Engineer: The target is an acyl carrier protein from Actinomycetes: MSLRADLYADITGFLTAKCDADPDELSAESDLYNDIGIDSLDLVAMAQTLQGAYGISMDDERIGSLRTVGDVLEFAVSKVETTATV

The starting design is a 92-residue minibinder: SRFLKEMKKLAKKNKMSDKDLEELVKFILKAAYMGDVKGAWQGFRILKLAIKESGGKDKKVVIDILEKEEKKAKSEEQRRLAQKLIPLVEAI

A model of the two together, with the target as the first chain:
Amino acid sequence: MSLRADLYADITGFLTAKCDADPDELSAESDLYNDIGIDSLDLVAMAQTLQGAYGISMDDERIGSLRTVGDVLEFAVSKVETTATV
Amino acid sequence: SRFLKEMKKLAKKNKMSDKDLEELVKFILKAAYMGDVKGAWQGFRILKLAIKESGGKDKKVVIDILEKEEKKAKSEEQRRLAQKLIPLVEAI
Repeated sequence: MSLRADLYADITGFLTAKCDADPDELSAESDLYNDIGIDSLDLVAMAQTLQGAYGISMDDERIGSLRTVGDVLEFAVSKVETTATV
Repeated sequence: SRFLKEMKKLAKKNKMSDKDLEELVKFILKAAYMGDVKGAWQGFRILKLAIKESGGKDKKVVIDILEKEEKKAKSEEQRRLAQKLIPLVEAI
């Protein structure tokens, strides 16, 4: 299973389990705030979860500009790939 | 921010007073209320560091602060944010 698929599953799983997102309506285009309705602490919790699961740092000022599930996915993929190059 | 850099320095040395913890919690809640995701996240990471450096002792202090902030919240949104931060801290 690919890194991208694993990350997508973890992101959507978090949104479903912790943020009451409807799994049938989730896609990469889903807006975190307007479609799903998360707040800043939900994003903090998701970032904390991803950091623990993948050993990555989400300490980047761009975290405040993430809008969609796809934005989070691409951000996390980039961080994993950068960390893996050690 | 200069505030967060100072808090991180104190947390690393296990020198966060109860007042310092209160100010950091208030910073996190204010940042979350204002939609400042970066500020909220950076503050939470420092809070986590402080709790871990205290051997877990500061966790109860932070929970007590959050319960107080919940009770004095002036809006439903502020109350909800305080309520939401409690389990994040408990999971540390």

Where do they meet?

Analyst: The structures and effects discussed here are all computed, not measured. The site centres on a helical stretch of the target, where hydrophobic L41, L43, V44 and A45 lie between acidic D39 and D42 at one end and polar Q48 and Q51 at the other. Target D59, E61 and I63 lie alongside. The binder meets this surface with helices 2, 3 and 5.

Engineer: Could the replacements V37N and L88H give the binder a tighter hold?

Analyst: No, the predicted hold is looser. In the parent sequence, the best design so far, V37 rests against target S40 and L43, and binder L88 against target A45. The variant cannot be placed reliably. Making hydrophobic contacts polar may be the cost, though either replacement could be responsible.

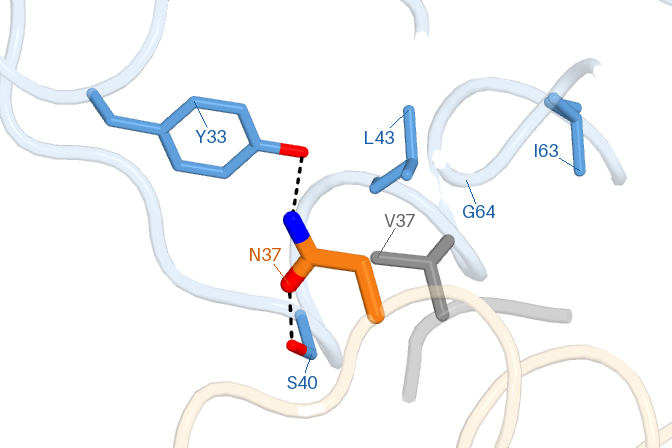
V37N is shown with target Y33, S40, L43 and I63, with the old side chain gray, the new one orange and target residues blue. These views use one predicted model apiece and draw its polar contacts as dashes; the text follows the consensus of the predictions, so the two can differ.

Engineer: Would L81Q with K84L likely compromise the hold?

Analyst: Yes, it likely would. Binder L81 and K84 both lie against target D39 and L41, and the lysine forms salt bridges with target D39 and D42. The variant has no dependable bound position. Leucine cannot pair with those acids and glutamine is less hydrophobic than the leucine it replaces, so both may contribute.

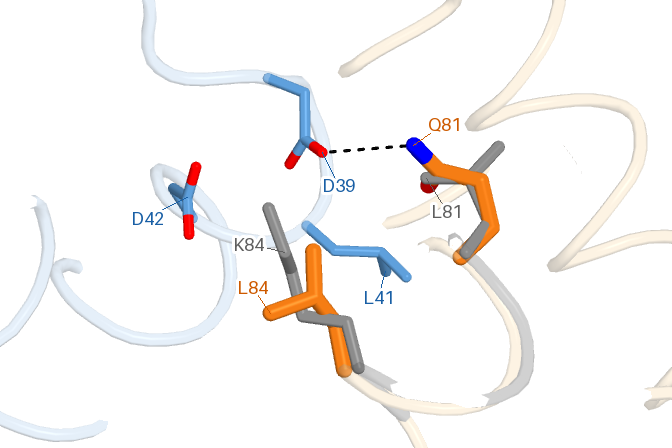
K84L and L81Q are shown with target D39, L41 and D42.

Engineer: How do R45E and L85V change affinity?

Analyst: They probably leave it about the same, so the parent sequence stays. Binder position 45 trades a salt bridge with target D59 for a hydrogen bond to target Q48, which binder K48 now also bonds to. Binder V85 sits against target L41, which the leucine only grazes. The gains and losses may cancel.

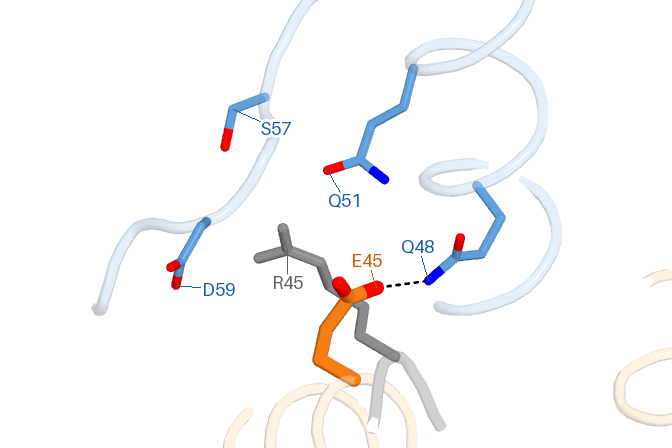
R45E is shown with target Q48, Q51, S57 and D59.

Engineer: Could W41Q with R45E tighten the hold?

Analyst: Yes, the predicted hold is far tighter, and this becomes the parent sequence. Binder W41 spreads across target V44, A47, Q51, M58, D59 and I63, whereas the glutamine touches only I63. Binder E45 gives up arginine's salt bridge and sits against the like-charged target D59, but hydrogen-bonds to target Q48 and Q51. Binder V37 also reaches target I63, and binder K48 bonds to target Q48.

Removing the bulky ring may let the helix settle against the target's glutamines. The previous variant hints that R45E is not enough, but W41Q is never tried alone.

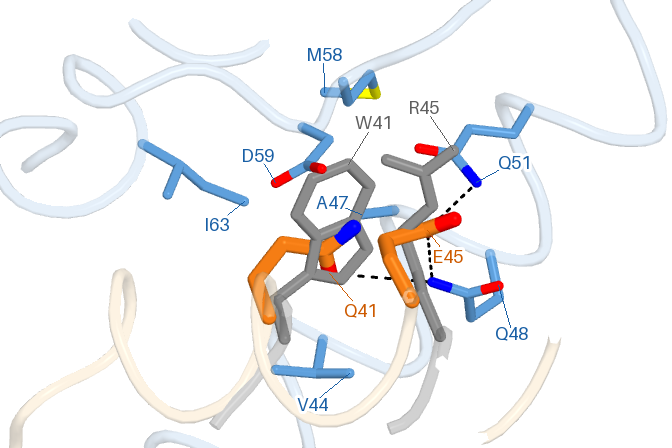
W41Q and R45E are shown with target V44, Q48, Q51, D59 and I63.

Engineer: Would K84I with L85V weaken the hold?

Analyst: Yes, the prediction is a far weaker hold. Binder K84 bridges to target D39 and D42, while binder L85 only brushes target L41, and with both replaced no convincing complex emerges. Since L85V appears earlier in a neutral pair, the lost positive charge is the likelier cause.

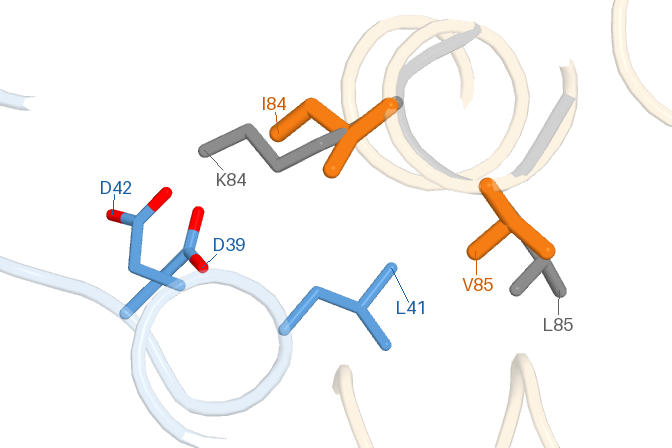
K84I and L85V are laid onto the parent's pose beside target D39, L41 and D42.

Engineer: What does E45Q alone do to affinity?

Analyst: It probably lowers it. Binder Q45 still touches target D59 but loses the hydrogen bonds to target Q48 and Q51. Glutamate has two oxygens that can accept bonds from those amides, which seems to outweigh repulsion from the nearby aspartate.

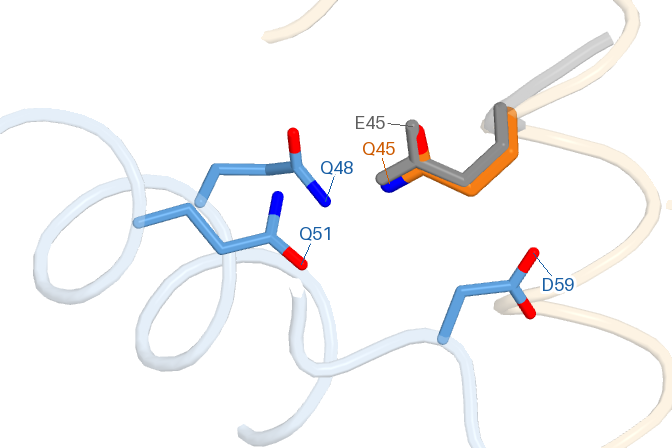
E45Q is shown with target Q48, Q51 and D59.

Engineer: Could pairing E45Q with Q42E give a tighter hold?

Analyst: No, a looser one is expected. Binder Q42 scarcely reaches target D59, and the new glutamate makes no lasting contact. Binder Q45 keeps the bond to target Q48 this time but still lacks the one to Q51. An acid at binder position 42 apparently cannot stand in for one at 45.

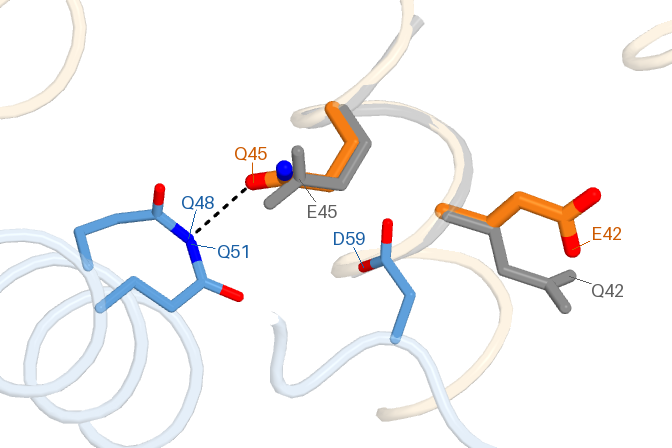
E45Q and Q42E are shown with target Q48, Q51 and D59.

Engineer: Would V62A with P87E compromise the hold?

Analyst: Unlikely; the hold probably tightens, and both replacements join the parent sequence. Neither position has a steady contact with the target before or after, so the contacts do not explain the gain. An effect on the binder's own fold is possible, since proline tends to disrupt helices, but neither replacement can be credited alone.

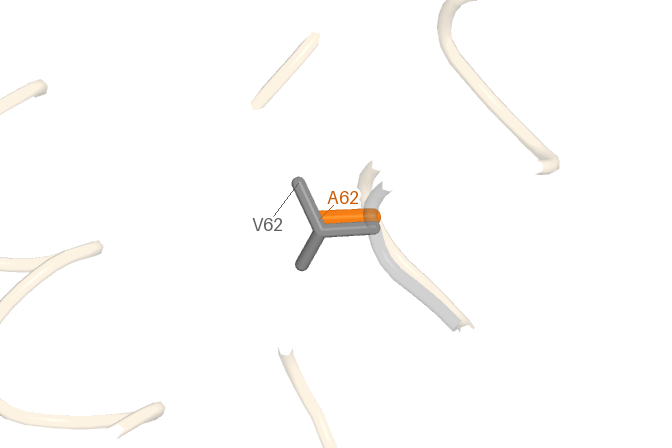
V62A is shown with no target residue near enough to draw.

Engineer: How does K38A change affinity?

Analyst: It probably raises it, and A38 is carried forward. Both lysine and alanine touch target E61. Elsewhere, the backbone of binder A32 gains a hydrogen bond to target S40, and binder Q41 gains one to target Q51. A small, helix-favoring side chain may let the whole face seat better.

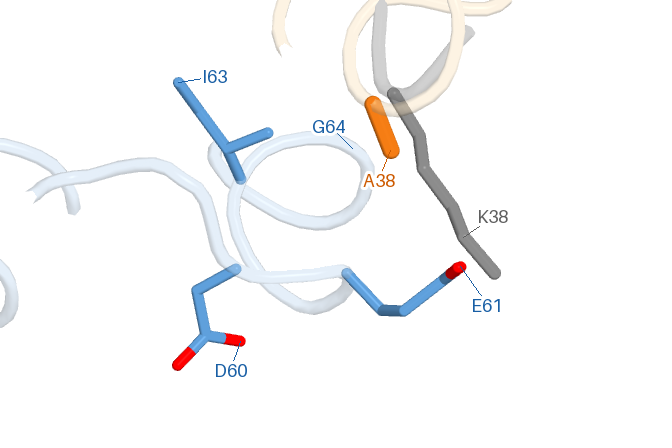
K38A is shown with target D60, E61, I63 and G64.

Engineer: Could K48H with L81R strengthen the hold?

Analyst: No, the modelled hold is far looser. Histidine at binder position 48 loses lysine's hydrogen bond to target Q48. Binder R81 stays against target L41 but loses contact with target D39, despite their opposite charges. The bond from binder A32 to target S40 also disappears. Both ends of the interface suffer, and the replacements' shares cannot be separated.

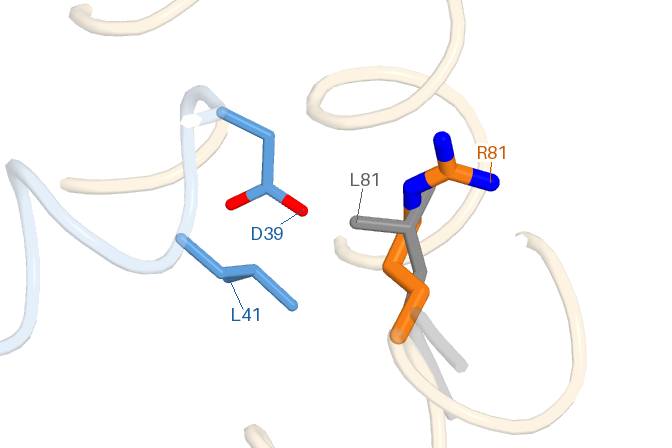
L81R is shown with target D39 and L41.

Engineer: Is L85F likely to compromise the hold?

Analyst: Yes, that is the prediction. Leucine and phenylalanine both only skim target L41, so the contacts offer no explanation. The larger ring might crowd the binder's own packing.

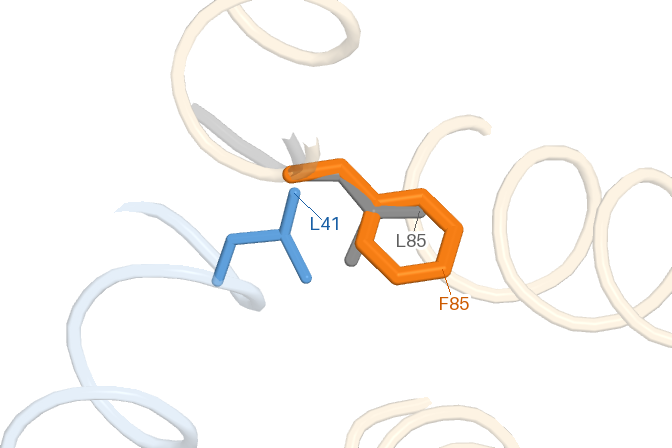
L85F is shown with target L41.

Engineer: How do A32Q and V37I affect affinity?

Analyst: They probably lower it sharply. Binder A32 nestles against target L41 while its backbone bonds to target S40, and binder V37 fits against target S40, L43 and I63. The variant's placement is uncertain. Both new side chains are larger, which suggests little spare room at one or both positions.

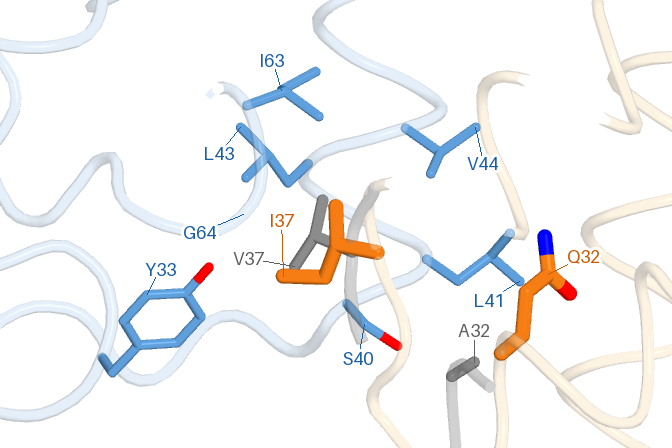
V37I and A32Q are shown with target S40, L41, L43 and I63.

Engineer: Could A38D give the binder a firmer grip?

Analyst: No, the predicted grip is looser. Alanine touches target E61, whereas aspartate lies against target R62 and hydrogen-bonds to the backbone of target I63 and G64. Those bonds may not repay the cost of drawing a charge out of water near the target's acidic D60 and E61.

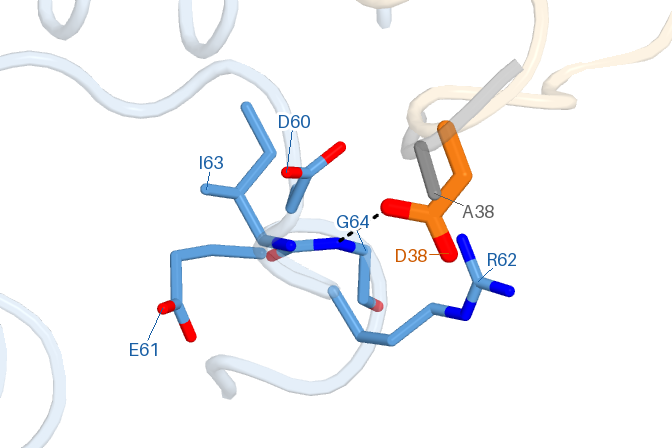
A38D is shown with target D60, E61, R62, I63 and G64.

Engineer: Would A91N weaken the hold?

Analyst: Unlikely; the hold probably stays about the same, and the parent sequence keeps alanine. Neither side chain makes a lasting contact with the target, which fits the lack of effect.

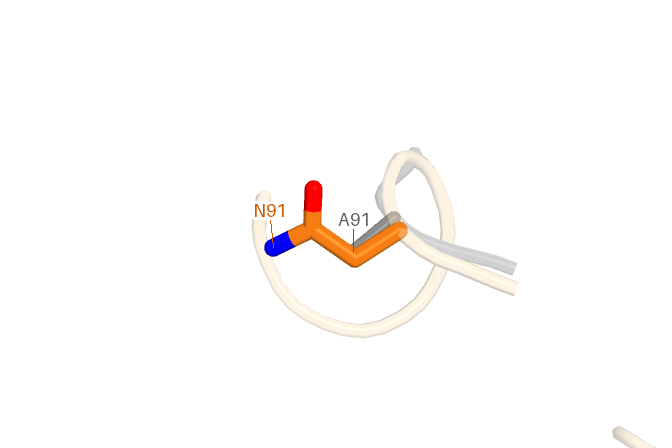
A91N is shown with no target residue close enough to appear.

Engineer: What happens to affinity with E45Q and K84E?

Analyst: It probably falls steeply. In the parent sequence, E45 bonds to target Q48 and Q51, and binder K84 pairs with target D39 and D42. The variant yields no trustworthy arrangement. E45Q is already unfavorable alone, and an acid facing two aspartates plausibly adds repulsion.

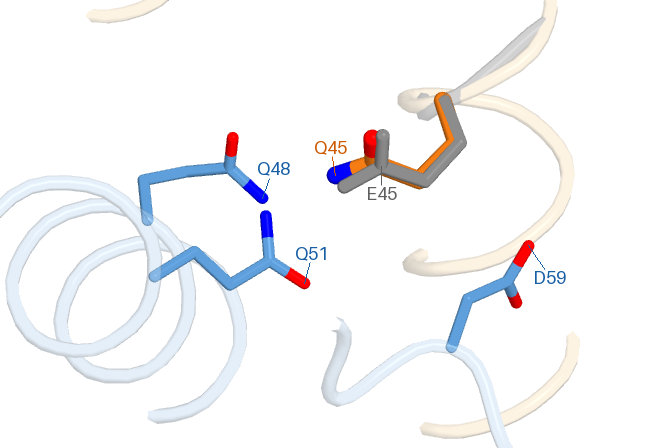
E45Q is laid onto the parent's pose beside target Q48, Q51 and D59.

Engineer: Could A32Y with V37Y tighten the hold?

Analyst: No, a far looser hold is predicted. Binder A32 and V37 fit closely around target S40, L41 and L43, and with tyrosines there the binder cannot be positioned with confidence. As with A32Q and V37I, added bulk is the likely obstacle.

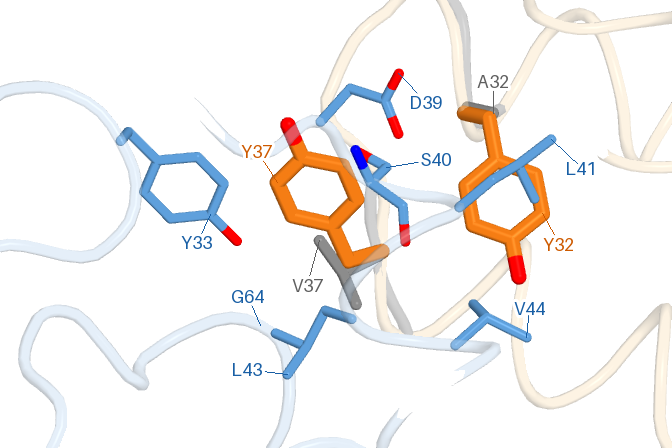
V37Y and A32Y are laid onto the parent's pose beside target Y33, S40, L41 and L43.

Engineer: Which design comes out best overall?

Analyst: The one carrying K38A, W41Q, R45E, V62A and P87E. It is predicted to bind far better than the start, and its interface is modelled with confidence.

Its sequence is: SRFLKEMKKLAKKNKMSDKDLEELVKFILKAAYMGDVAGAQQGFEILKLAIKESGGKDKKVAIDILEKEEKKAKSEEQRRLAQKLIELVEAI

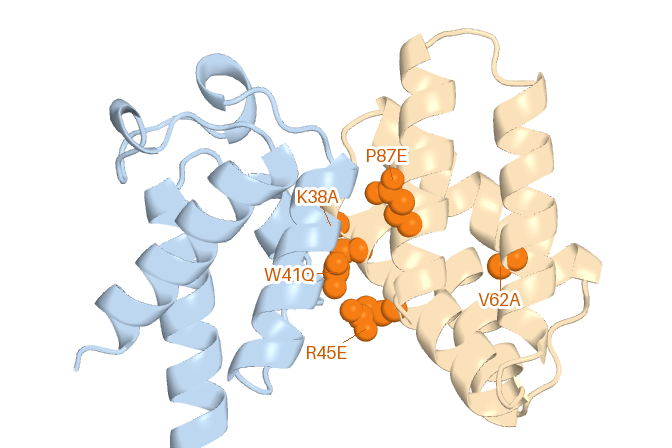
The final complex is shown with the target pale blue, the binder pale orange and side chains that differ from the start as orange spheres.

Engineer: So what does this target want from a binder?

Analyst: The predictions favor a compact hydrophobic centre with matched polar groups at each end. In the centre, small binder A32 and V37 fit against target S40, L41, L43 and I63, while binder F44, L81 and L88 cover target V44, L41 and A45 respectively. At one end, binder K84 supplies a positive charge for target D39 and D42. At the other, binder Q41 and E45 hydrogen-bond to target Q48 and Q51, with binder K48 adding a bond to the former. At binder position 38, alanine is favored over lysine or aspartate.

On the binder, the predictions argue against enlarging positions 32 and 37 together, making the hydrophobic contacts polar, or losing the lysines at 48 and 84, although these lessons come from paired replacements. They also favor glutamine and glutamate at 41 and 45 over tryptophan and arginine, and single replacements count against glutamine at 45 and phenylalanine at 85. A side chain's fit appears to matter more here than how much of the target it touches.